User: Methionine keeps turning up in this site on the PTS sugar transporter subunit IIB, in both helices and loops. What does such a surface want from an 87-residue minibinder?

Target: MVTIRLFCAAGMSTSLLVNKMKEAATKKGIEADIAAFPEGQMHEHLEGVNVALLGPQVGYRLGAAKEICGPKGVPVDVIPMVDYGMMNGEKVLDFALKLAGK

Starting binder: SDERVREYVRYMERFVRRLRRAIREEDDEVSDFFMDFAPYVYRTGLRLLRNAIRRGDDEIARRLIRVLKELIREVRNYHVERRRRAQ

Advisor: The binder starts with its first two helices against the target, covering Met81 and its neighbors up to Met87, along with Pro56, Gln57, Met12, Ser13 and Leu16. Every structure and binding outcome here comes from computation, not experiment. Each round makes one mutation in the template, the best design so far, and is compared with it.

User: What happens with Phe33 to Gln, in the binder's second helix?

Advisor: Phe33 rests against the target's Tyr84, Gly85 and Met87. With glutamine, the design ranks worse and is set aside. Gln33 touches target Ser13, Leu16 and Met87, while binder Phe34 loses Met87. A flexible amide probably replaces the ring's broad nonpolar face poorly.

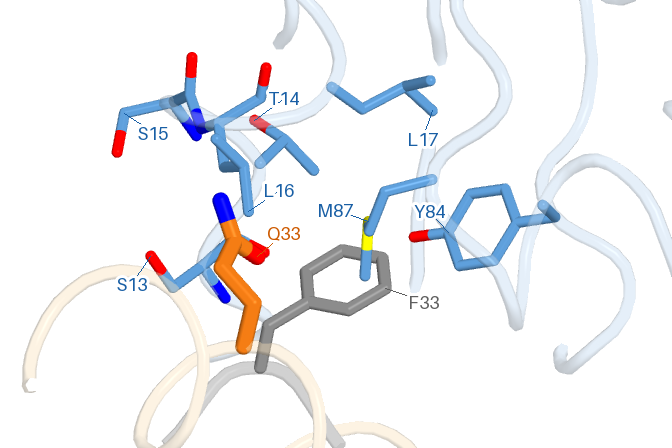
Phe33 to Gln, with the old side chain gray, the new one orange, and target residues including Leu16, Tyr84 and Met87 blue. In every panel, a dashed line is a polar contact in that particular model; a bond that most other predictions lack is treated as absent in the text.

User: And Phe33 to Val?

Advisor: This takes the same ring away from target Tyr84, Gly85 and Met87. Predicted affinity falls sharply, so phenylalanine stays. No reliable bound arrangement emerges, leaving no contacts to inspect, but valine may be too short to span this patch.

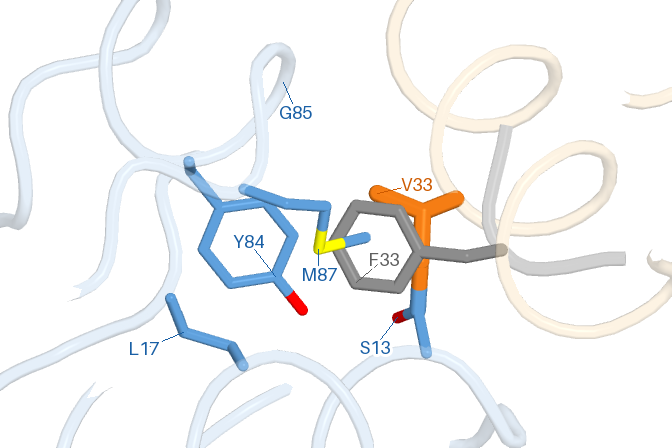
Phe33 to Val, near the target's Tyr84, Gly85 and Met87.

User: What about Phe37 to Leu, one turn along?

Advisor: Phe37 bridges two parts of the target, meeting Pro56 and Gln57 as well as Met81, Tyr84 and Gly85. The variant ranks far worse and is dropped. Its placement on the target is uncertain, though a plausible reading is that the smaller leucine cannot cover both surfaces.

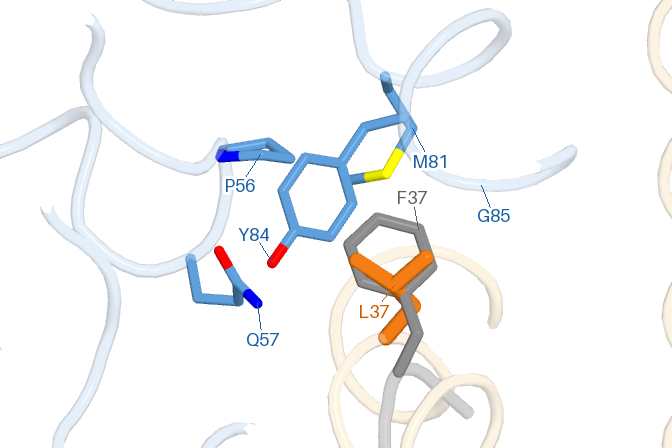
Phe37 to Leu, with target Pro56, Gln57, Met81 and Tyr84.

User: How does Arg18 to Leu fare in the first helix?

Advisor: Arg18 lies against target Met86. The mutant is predicted to bind more weakly, and the template holds. Leu18 only grazes Met86, and binder Tyr11 loses target Met81. Arginine's long carbon stem may supply reach that leucine lacks.

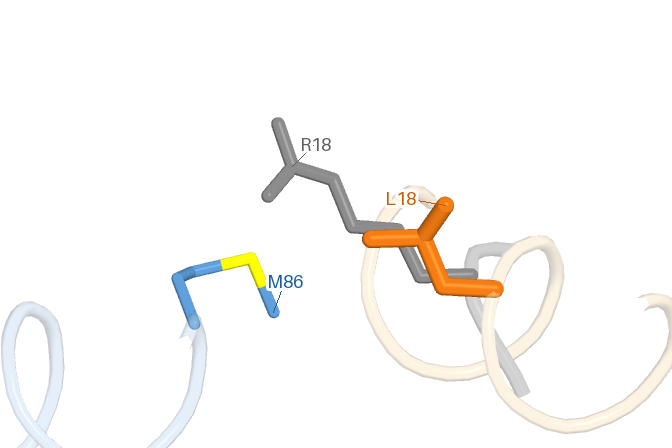
Arg18 to Leu, beside target Met86.

User: Back at binder position 33, what does Phe33 to Ile do?

Advisor: Again the ring against target Tyr84, Gly85 and Met87 is replaced. This design ranks far worse and is not kept. The complex cannot be modelled with confidence. Isoleucine and valine both branch close to the backbone, which suits helices less well and may explain why they fare worse than glutamine.

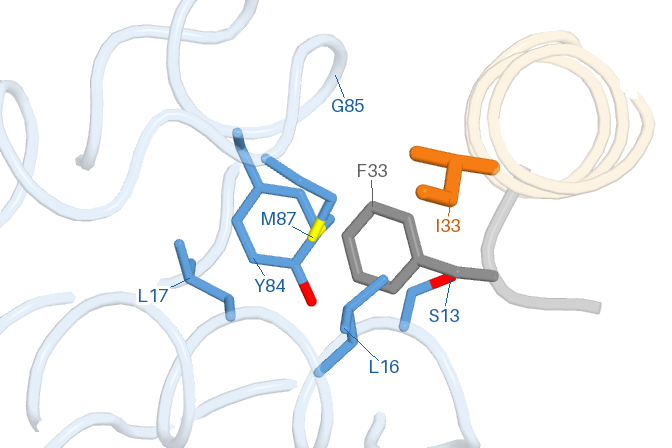
Phe33 to Ile, near target Leu16, Leu17, Tyr84 and Met87.

User: What comes of Tyr11 to Phe?

Advisor: Tyr11, in the first helix, contacts target Met81, Val82 and Met86. Predicted affinity rises, and this becomes the template. Phe11 keeps those partners and adds Gly85, while binder Val30 picks up target Leu16. Removing the hydroxyl likely lets the ring settle onto a nonpolar surface without the cost of burying a polar group.

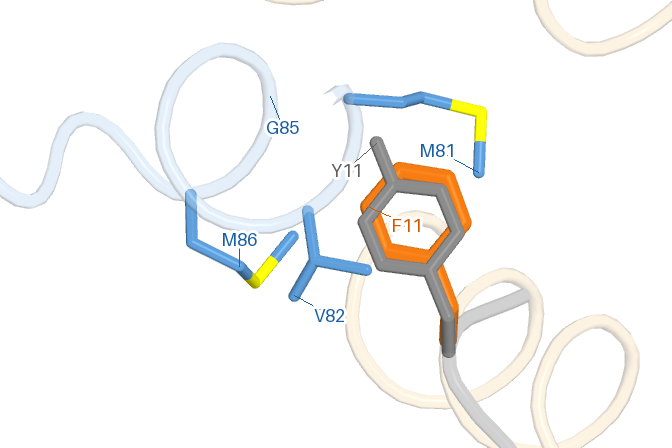
Tyr11 to Phe, with target Met81, Val82, Gly85 and Met86.

User: And Tyr8 to Leu, a turn earlier?

Advisor: Tyr8 leans on target Met81. The new design ranks far better, so Leu8 is carried forward with Phe11. Leucine merely brushes target Met81 and Val82, and binder Phe37 gains target Met12. These contacts hardly explain so large a gain, though losing a bulky ring might let the helices seat better.

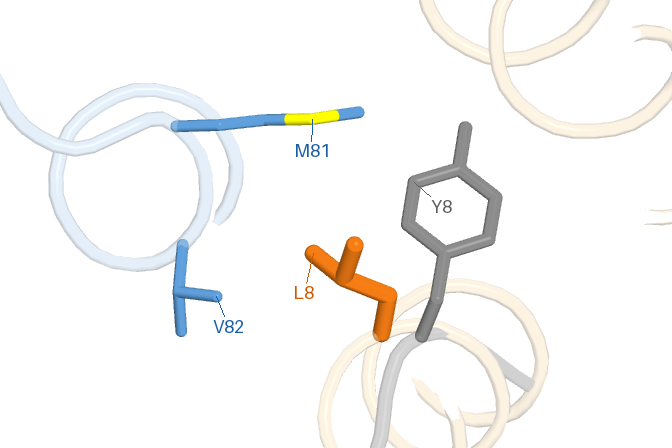
Tyr8 to Leu, beside target Met81 and Val82.

User: What does Val41 to Ala change?

Advisor: Val41, in the second helix, also touches target Met81. The ranking is about the same, and valine is retained. Ala41 has no lasting target contact, and target Met86 trades binder Arg18 for Phe15. The valine contact seems dispensable, perhaps because other side chains already cover Met81.

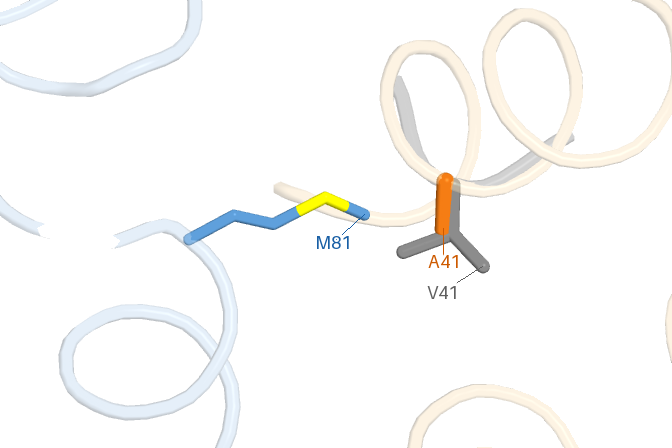
Val41 to Ala, near target Met81.

User: How about Phe34 to Leu?

Advisor: In the current template, this second-helix ring meets target Met87. The leucine version is predicted to bind more tightly and takes over as template. Leu34 still meets Met87, while binder Phe33 gains target Leu16 and Leu17 and gives up Gly85. Binder Arg18 and Phe37 lose target Met86 and Met12, respectively. A smaller neighbor may free Phe33 to find a better fit.

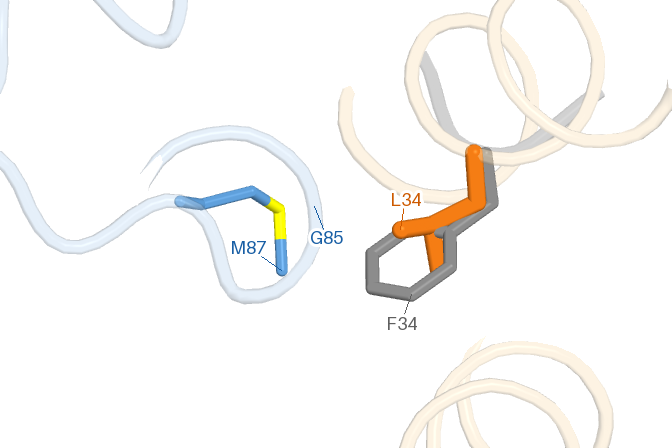
Phe34 to Leu, with target Gly85 and Met87.

User: On that template, what about Phe33 to Tyr?

Advisor: Phe33 now sits among target Met12, Leu16, Leu17, Tyr84 and Met87. Predicted affinity is essentially unchanged, so the template stands. Tyrosine keeps all these partners and adds a hydrogen bond to the backbone of Tyr84. That bond may only repay the cost of taking the hydroxyl out of water.

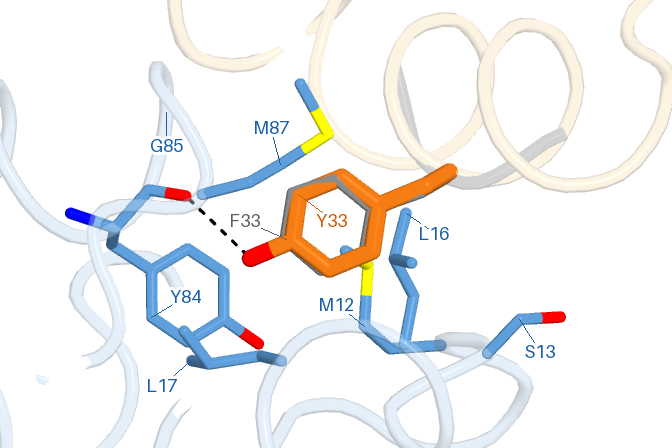
Phe33 to Tyr, among target Met12, Leu16, Leu17, Tyr84 and Met87.

User: And Phe33 to Pro?

Advisor: The ring leaves that same pocket, between target Leu17, Tyr84 and Met87. The result ranks far worse and is discarded. Pro33 reaches only target Met12, Ser13 and Leu16. Binder Glu29 loses target Leu16, and binder Val30 and Leu34 lose Met87. New contacts elsewhere, including a hydrogen bond from binder Arg18 to the target's Met86 backbone, do not compensate. Proline probably underfills the pocket and strains the helix.

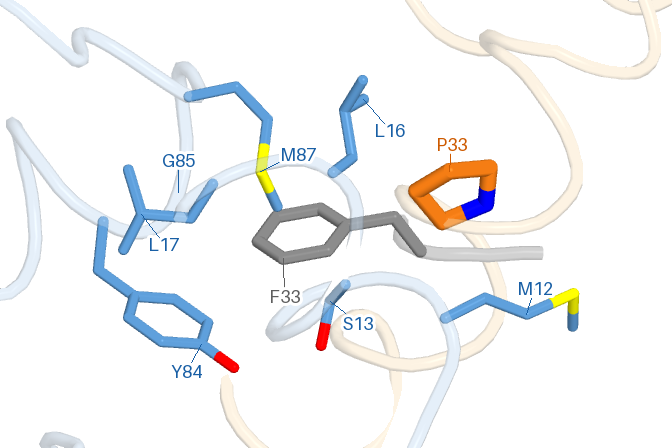
Phe33 to Pro, with target Met12, Ser13, Leu16 and Met87.

User: What happens with Asn77 to Glu, in the third helix?

Advisor: Asn77 has no stable contact with the target. The design ranks about level with the template, which is kept. Glu77 finds no partner either, so the added charge is presumably too distant to matter.

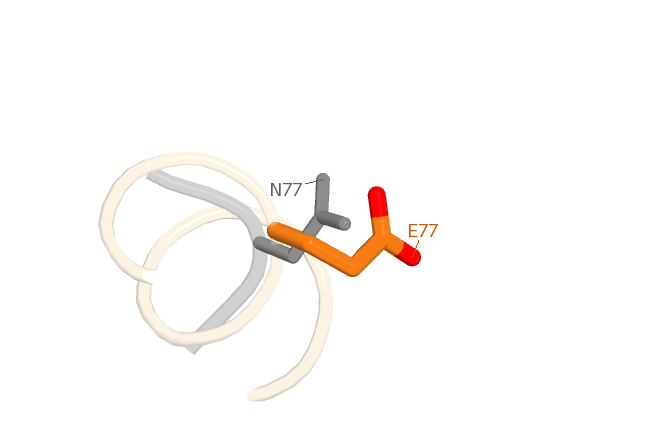
Asn77 to Glu, with no target residue near enough to show.

User: What does Phe11 to Asn do?

Advisor: Phe11 covers target Met81, Val82, Gly85 and Met86. Predicted affinity falls steeply, and Phe11 stays. Asn11 holds on to Val82 alone, although binder Arg18 regains target Met86. A short polar side chain likely leaves this greasy patch largely uncovered.

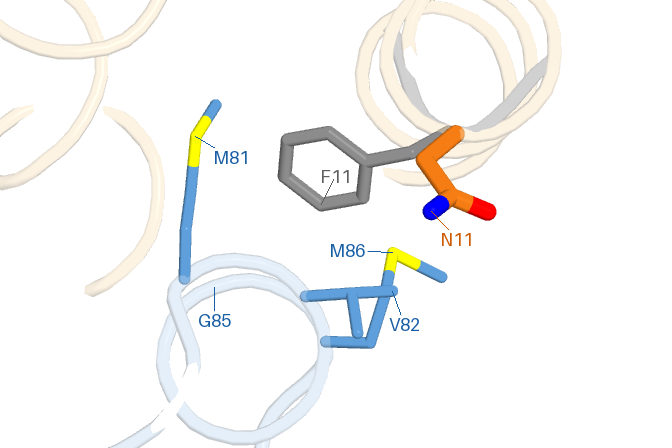
Phe11 to Asn, facing target Met81, Val82, Gly85 and Met86.

User: How does Arg14 to Leu compare?

Advisor: Arg14, in the first helix, rests on target Met86. This round leaves the ranking much as it is, and the mutation is not adopted. Leu14 touches the same methionine, suggesting that the contact does not depend on a positive charge.

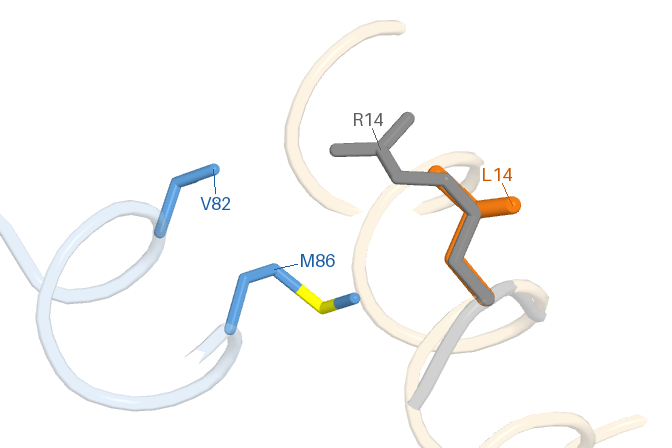
Arg14 to Leu, near target Val82 and Met86.

User: What about Asp36 to Ile?

Advisor: From the second helix, Asp36 contacts target Met12 and hydrogen bonds to both the backbone and side chain of Ser13. The mutant is predicted to bind more weakly, so aspartate remains. Ile36 keeps Met12 but cannot form those bonds, and binder Phe33 loses target Leu17. This loop appears to want a hydrogen bond acceptor more than extra nonpolar surface.

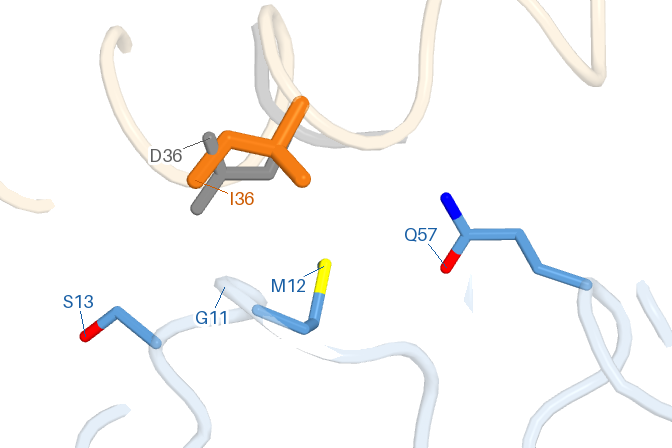
Asp36 to Ile, with target Gly11, Met12, Ser13 and Gln57.

User: And Phe11 to Ile?

Advisor: This replaces the ring lying across target Met81, Val82, Gly85 and Met86. It ranks worse, leaving the template unchanged. Ile11 contacts only Val82, and binder Thr44 loses target Met81. The penalty is milder than with asparagine, so nonpolar character probably helps, but covering the patch seems to take a ring.

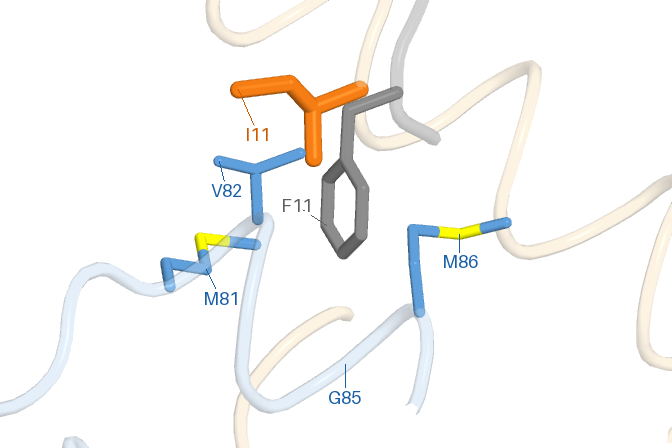
Phe11 to Ile, beside target Met81, Val82, Gly85 and Met86.

User: What comes of Arg14 to Ala?

Advisor: Arginine's partner here is again target Met86. Predicted affinity holds about steady, and Arg14 is kept. Even alanine reaches Met86, which, together with the leucine result, suggests that the contact needs little side chain.

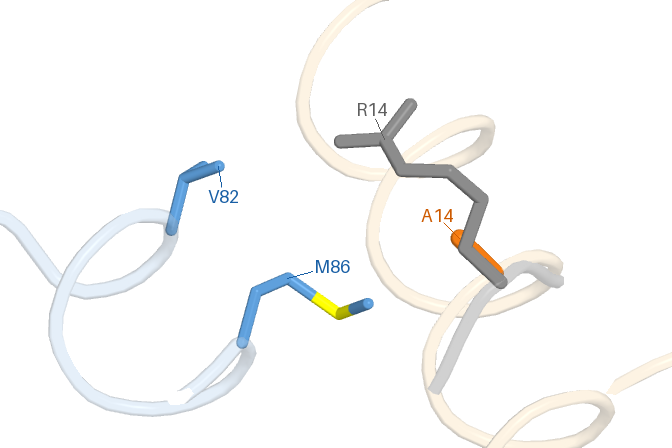
Arg14 to Ala, near target Val82 and Met86.

User: Which design ranks best overall?

Advisor: It is the one carrying Tyr8 to Leu, Tyr11 to Phe and Phe34 to Leu. It ranks far better than the start, and its interface is predicted with confidence.

Best design: SDERVRELVRFMERFVRRLRRAIREEDDEVSDFLMDFAPYVYRTGLRLLRNAIRRGDDEIARRLIRVLKELIREVRNYHVERRRRAQ

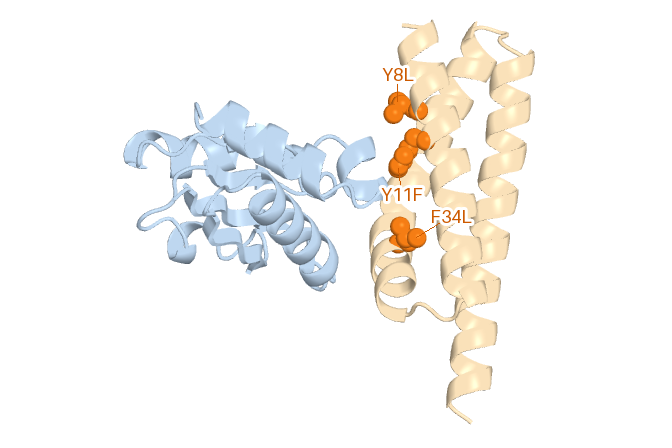
The whole final complex, with the target pale blue, the binder pale orange, and the side chains that differ from the start as orange spheres.

User: So what does this target want from a binder?

Advisor: The predictions favor aromatic rings at binder positions 11, 33 and 37. Phenylalanine does best at 11, over the target's Met81 to Met86 patch. Either phenylalanine or tyrosine suits 33, between target Leu17, Tyr84 and Met87, while Phe37 links the target's Pro56 loop to its Met81 helix. Next to these rings, leucine is preferred to an aromatic residue at binder positions 8 and 34, and Asp36 supplies hydrogen bonds to target Ser13.

Binder positions 14, 41 and 77 tolerate the mutations tried, and arginine outranks leucine at 18. Binder Tyr40 also lies in the interface, but no round tests it. The predictions argue against shrinking the key rings to aliphatic or small polar side chains, placing proline at 33, or trading the aspartate's hydrogen bonds for nonpolar bulk.